The target is a FlgN family protein from Peptostreptococcaceae incertae sedis.

Target sequence: MDKHITTLMDISEKKHILLLEIYELTKLQESYIKNEDDNSLLDIIQKKQTRIDEINDLDKQFYDLYSKLKKELGVDSLEDIKGDYPKLKKLKNIVSDIMFVLEKISILEKENEKKLKIEMDKIKTQMKSINTTIKANKGYNTKYNYVQGIFVDNKK

Starting nanobody (numbered sequentially along the chain): QVQLQESGGGLVQAGDSLRLSCAASGRTLSLAVMGWFRQAPGKEREFVAGIKLVYGNTHYADFVKGRFTISRDNVKNTVYLQMNSLKPEDTAVYYCAAARLFGNIESPEDYDYWGQGTQVTVSS

Backbone model:
């Protein structure tokens, strides 16, 4: 039990660090949108996707171990465990820190999406030619589809 | 919550050294960055030095390059600013600050917690 909680803490600490890095990259992305630096935007998206993939692996490991531990302890949630367990309190605090960083990333992503739409609308108004079409890299998510929609092969 | 307590300020002569300390207490494991800022009378608060706590990476304002060193001890809850070759223009209140995110390390707006400040006075 105690070894399993320590492993859950280690997984959570790694996820927290990866999310701090994603936050930093997302904040840098704001600058590249303003400067209309498409190559730097594509580079940032790839660096974020690498970290998202690592988080997905960590989430799978966490879920598997968390489910095993709940079954061994006969509880529906580790929060149902009565008593003063310092390691469980630390795990809860790390999860809370993760949720805080996720919220901040979500706010920045929403702001970046708005700014990118404004910049794409300005380009569309000022230009008649279609820029070089850029296919999405592996793992590109739907949040950035309207950027790629301008460069998609619709009219080739 | 995090509380920050600076110490080590004082009156010194030009050319002297001082070491500032900042002790953090509370939920210190949530901290990602700690840094030092200073404010001289009639001026805006300006970045001096910062450190990413996970990585140990340091960053310095251009005006202090080579004279000041930011460091942390193995406890992770205390950072230091070693100030060498002090000049009268270094006279200011020095503030410790901490952040939960990897924001812009030079921007005071990206820091969540602030100390009360410690006065450093450098006479000619």
């Amino acid at each position: 039990m105690d070894k399993h909680i320590t492993t859950l803490m280690d997984i959570s600490e790694k996820k927290h660090i990866l999310l701090l890095e994603i936050y930093e990259l997302t904040k840098l992305q704001e600058s590249y949108i303003k400067n209309e630096d498409d190559n730097s935007l594509l580079d940032i998206i790839q660096k974020k996707q690498t970290r998202i993939d690592e988080i997905n692996d960590l989430d799978k490991q966490f879920y598997d171990l968390y489910s095993k531990l709940k079954k061994e302890l006969g509880v529906d949630s580790l929060e149902d465990i009565k008593g003063d367990y310092p390691k469980l309190k630390k795990l809860k605090n790390i999860v809370s820190d993760i949720m805080f960083v996720l919220e901040k990333i979500s706010i920045l992503e929403k702001e970046n999406e708005k700014k990118l739409k404004i910049e794409m609308d300005k380009i569309k108004t000022q230009m008649k030619s279609i820029n070089t079409t850029i296919k999405a890299n592996k793992g590109y998510n739907t949040k950035y589809n309207y950027v790629q929609g301008i460069f998609v092969d619709n009219k080739k | 919550q995090v509380q920050l307590q600076e110490s080590g300020g004082g009156l010194v002569q030009a050319g002297d050294s001082l070491r500032l300390s900042c002790a953090a207490s509370g939920r210190t494991l949530s901290l990602a960055v700690m840094g030092w800022f200073r404010q001289a009378p009639g001026k805006e608060r300006e970045f001096v030095a910062g450190i990413k706590l996970v990585y140990g990476n340091t960053h310095y304002a251009d005006f202090v390059k080579g004279r000041f060193t930011i460091s942390r001890d193995n406890v992770k809850n205390t950072v230091y600013l070693q100030m060498n070759s002090l000049k009268p223009e270094d006279t200011a209140v020095y503030y410790c600050a901490a952040a939960r995110l990897f924001g812009n390390i030079e921007s005071p707006e990206d820091y969540d917690y602030w100390g009360q400040g410690t006065q450093v006075t450098v006479s000619s």

All structures and binding changes below come from a computational model, not from lab measurements.

## Variant 1: R100L

R100L makes the modelled interaction much weaker. In the starting design, R100 in CDR3 rests against the target's F100, whereas the leucine variant cannot be placed reliably on the target. Arginine can lay its long chain and flat, charged tip against an aromatic ring, which leucine may be unable to imitate. The starting design remains the template for further mutations.

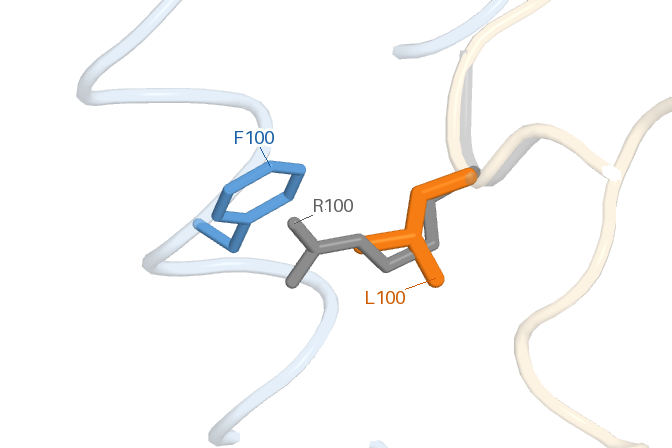
R100L beside target F100, laid onto the earlier design's pose, with the old side chain gray, the new one orange and target residues blue. These views use one predicted model apiece and draw its polar contacts as dashes; the text goes by what most predictions agree on, which may be fewer bonds.

## Variant 2: L29H

L29H is predicted to stabilize the complex. The CDR1 leucine has no consistent contact with the target, but histidine hydrogen-bonds to target E13 and packs against both E13 and I94. A ring that also carries polar nitrogens plausibly suits this mix of acidic and hydrophobic surface. The L29H design becomes the template.

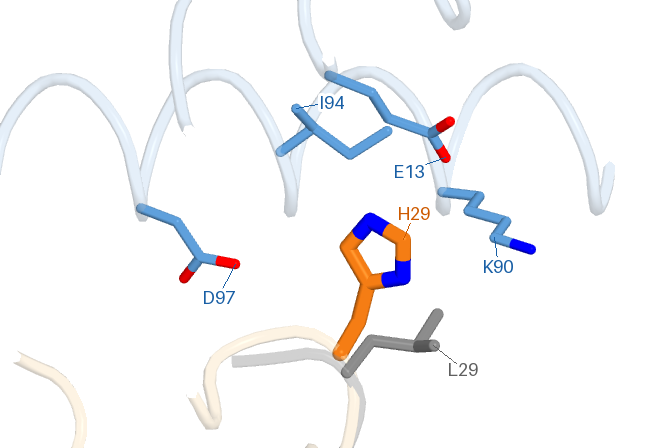
L29H with target E13, K90, I94 and D97.

## Variant 3: S30Q

With S30Q, the modelled interaction gets weaker. S30 in CDR1 only grazes target H16 and D97, and glutamine keeps just the faint contact with D97. The longer side chain seems to add bulk without finding a hydrogen-bond partner, so the template keeps serine.

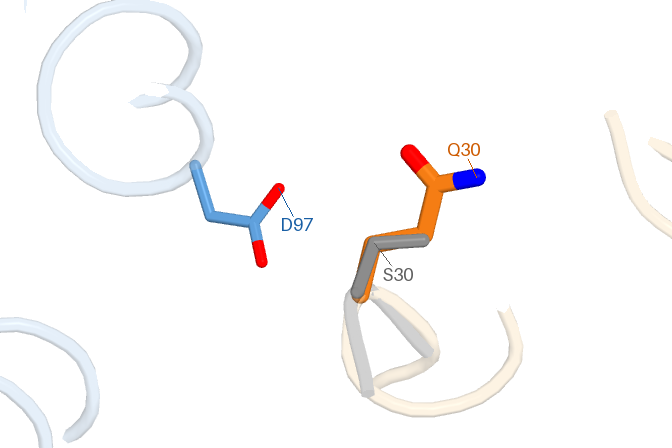
S30Q next to target D97.

## Variant 4: V54A

V54A leaves the modelled interaction essentially unchanged. Valine and alanine at this CDR2 position both pack against target I17, suggesting that a single methyl group is enough for the contact. With no clear gain, the mutation is not carried forward.

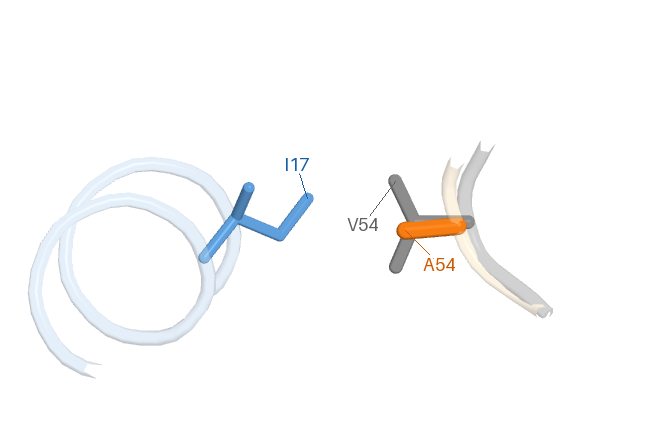
V54A next to target I17.

## Variant 5: L101P

L101P is predicted to destabilize the complex severely. L101 in CDR3 sits against target Y23, F100, V101 and K104, a largely hydrophobic patch on the helices. With proline, the model finds no convincing binding arrangement. Proline has less reach and restricts the backbone, so it could disturb both the packing and the loop's shape. Leucine stays.

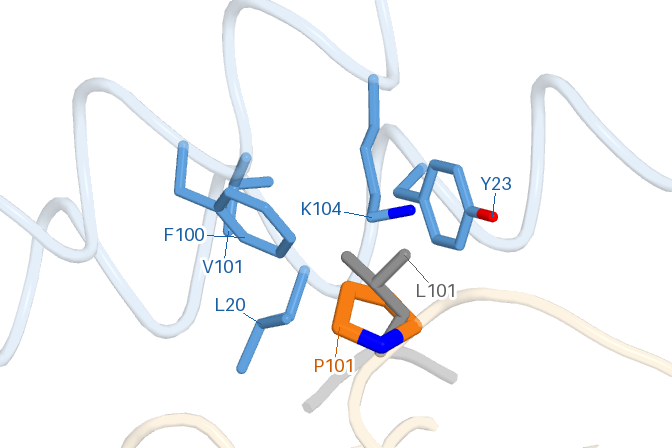
L101P with target L20, Y23, F100, V101 and K104.

## Variant 6: L101M

The modelled interaction weakens with L101M, and the mutation is dropped. Methionine reaches the same target residues as leucine: Y23, F100, V101 and K104. Over in CDR1, however, the nanobody's R27 loses its packing against target N93 and its hydrogen bond to that residue's backbone. The flexible, unbranched side chain may seat the nanobody a little differently, though the local contacts show no defect.

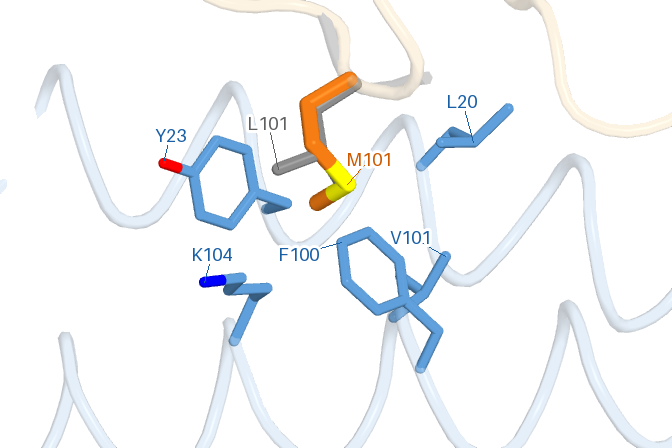
L101M with target L20, Y23, F100, V101 and K104.

## Variant 7: L101F

For L101F, the prediction is a much weaker interaction. Leucine's fit against target Y23, F100, V101 and K104 gives way to an uncertain placement of the nanobody. Phenylalanine is hydrophobic too, but its rigid ring is probably the wrong size or shape for this patch. The template is unchanged.

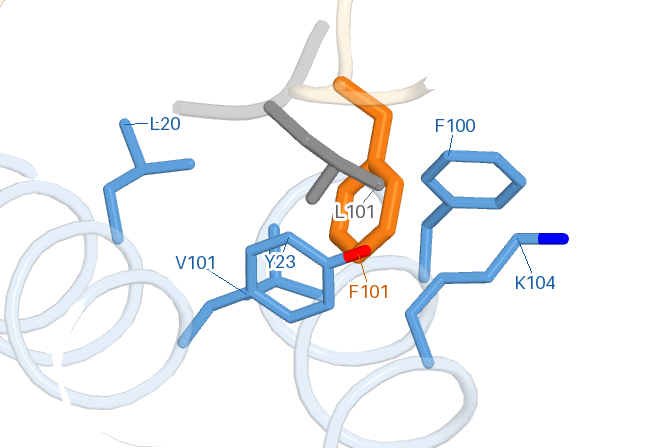
L101F with target L20, Y23, F100, V101 and K104.

## Variant 8: G103W

G103W greatly destabilizes the predicted complex and is set aside. G103 in CDR3 lies in marginal contact with target Y23 and K27, and with tryptophan there the model cannot settle on a binding mode. There may be no room for a side chain, or the loop may need a backbone conformation that only glycine adopts easily.

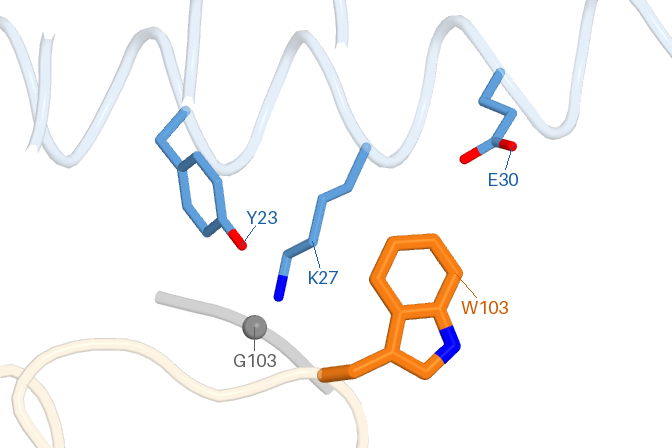
G103W with target Y23, K27 and E30.

## Variant 9: L101Y

The modelled interaction becomes far weaker with L101Y. In place of leucine's packing on target Y23, F100, V101 and K104, there is no dependable interface to inspect. Tyrosine behaves like phenylalanine, which points to the aromatic ring as the problem more than the hydroxyl. L101 is retained.

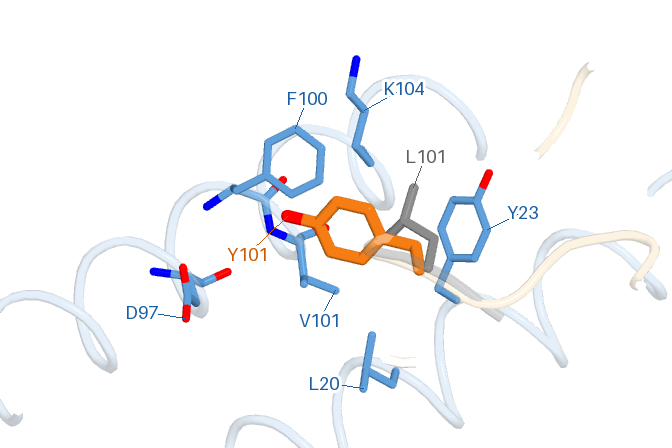
L101Y laid onto the earlier design's pose, with target L20, Y23, D97, F100, V101 and K104.

## Variant 10: R100W

R100W is predicted to destabilize the complex strongly. Tryptophan could in principle stack on target F100, where arginine packs, yet the variant yields no trustworthy docked structure. A large, flat side chain is apparently not sufficient, and arginine's charge or flexibility may matter. The template keeps R100.

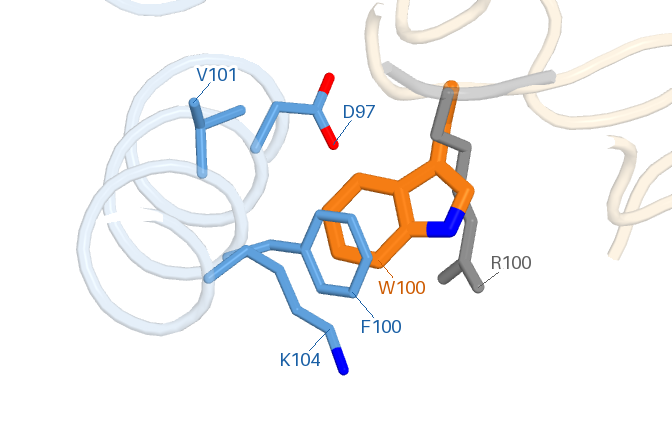
R100W laid onto the earlier design's pose, with target D97, F100, V101 and K104.

## Variant 11: R100I

R100I sharply weakens the modelled interaction and is also discarded. Arginine's contact with target F100 is again replaced by an ill-defined binding mode. Leucine, tryptophan and isoleucine all remove the positive charge, although these variants cannot separate its role at the interface from a role in shaping CDR3.

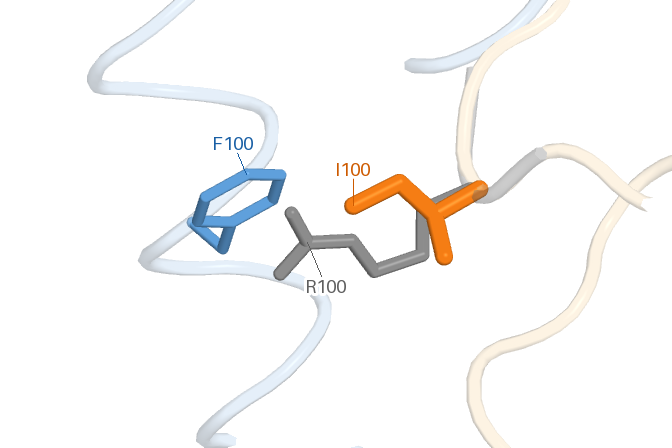
R100I next to target F100.

## Variant 12: S30Y

A large predicted destabilization follows S30Y. Where serine only brushes target H16 and D97, tyrosine packs against N93, I94 and D97, while the nanobody's R27 loses its packing on N93. More contact at one position need not make a better interface. Together with S30Q, this suggests that larger side chains fit poorly here, so serine stays.

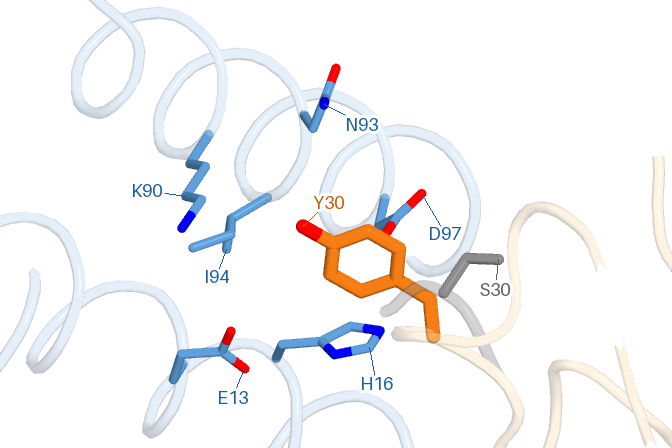
S30Y with target E13, H16, K90, N93, I94 and D97.

## Variant 13: G103S

G103S leaves the modelled interaction far weaker. Glycine makes only glancing contact with target Y23 and K27, yet even serine leaves the nanobody's position on the target in doubt. Since a small side chain fares much like tryptophan, the likely requirement is glycine's backbone freedom or a very tight space. G103 is kept.

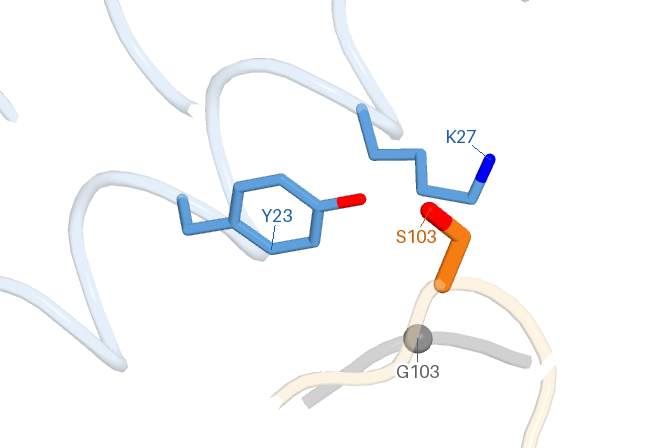
G103S laid onto the earlier design's pose, with target Y23 and K27.

## Variant 14: Y55I

The modelled interaction gets stronger with Y55I. In the template, Y55 in CDR2 packs against target I17, which isoleucine only skims. The nanobody's R27 also loses its packing and backbone hydrogen bond with target N93, along with its salt bridge to D97. These contacts do not explain the gain, but they suggest that R27's interactions are dispensable in this setting. The template now carries L29H+Y55I.

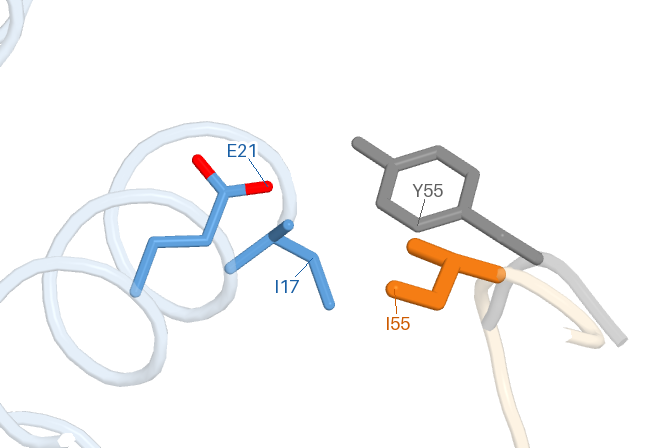
Y55I with target I17 and E21.

## Variant 15: V54A

On this template, V54A is predicted to stabilize the complex. Alanine packs against target I17 just as valine does, so the contacts give no direct explanation. The same mutation was neutral beside Y55, and it may be that a smaller residue lets CDR2 settle better once its neighbor is isoleucine. A neutral mutation can be worth retesting after a nearby change. The template becomes L29H+V54A+Y55I.

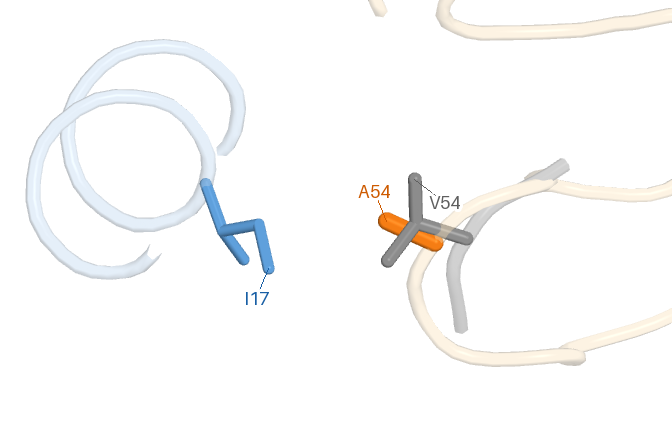
V54A alongside target I17.

## Variant 16: L101Y

L101Y, repeated on the updated template, makes the modelled interaction much weaker. Leucine still packs against target Y23, F100, V101 and K104, and tyrosine again produces no reliable complex. The CDR2 changes do not appear to relax the demands on this position, and the mutation is not kept.

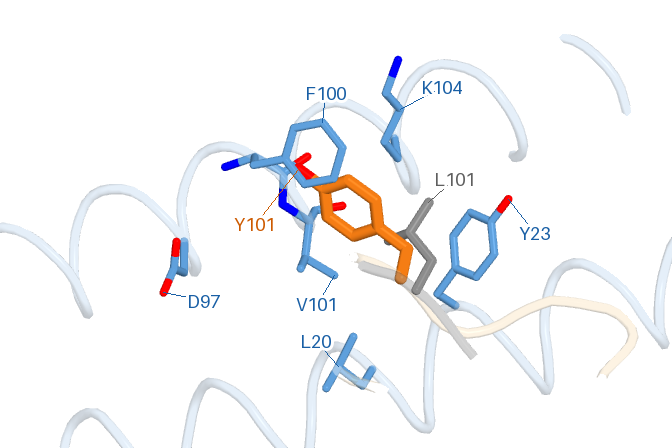
L101Y overlaid on the earlier design's pose, with target L20, Y23, D97, F100, V101 and K104.

## What the predictions favor

The best design overall is L29H+V54A+Y55I, with a confidently modelled interface and a predicted interaction far stronger than the starting nanobody's.

Final sequence: QVQLQESGGGLVQAGDSLRLSCAASGRTHSLAVMGWFRQAPGKEREFVAGIKLAIGNTHYADFVKGRFTISRDNVKNTVYLQMNSLKPEDTAVYYCAAARLFGNIESPEDYDYWGQGTQVTVSS

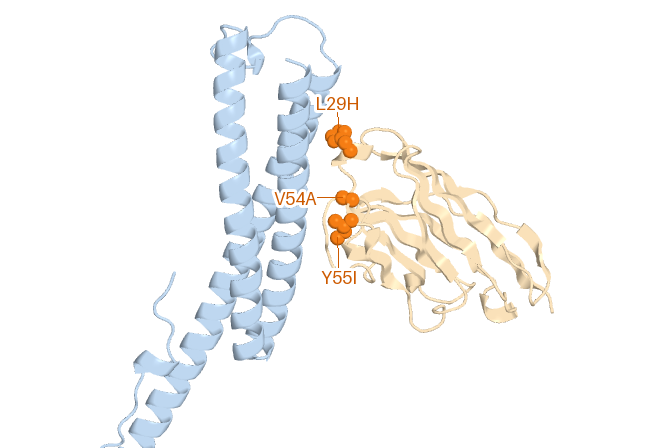
The final complex, with the target pale blue, the nanobody pale orange and the side chains that differ from the start as orange spheres.

CDR3 appears to anchor the interface. The predictions favor arginine at nanobody position 100 against target F100, leucine at 101 against target Y23, F100, V101 and K104, and glycine at 103. Around this core, the nanobody's F102 packs on target L20, E21 and E24, its A32 packs on L20, and its K52 and D110 form salt bridges with E24 and K27, respectively. Those four nanobody positions were not varied, so their importance is untested.

The gains come from the other loops. In CDR1, the predictions favor histidine at 29, which in the final model packs on target N93 and hydrogen-bonds to D97. Its partners were initially E13 and I94, so a polar ring is a safer lesson than any particular hydrogen bond. In CDR2, they favor the aliphatic pair A54 and I55, both packed against target I17 in the final model, with alanine helping only once I55 is present.

The changes to avoid in the nanobody are hydrophobic replacements for R100, aromatics, proline or methionine at 101, a side chain at 103, and larger residues in place of S30.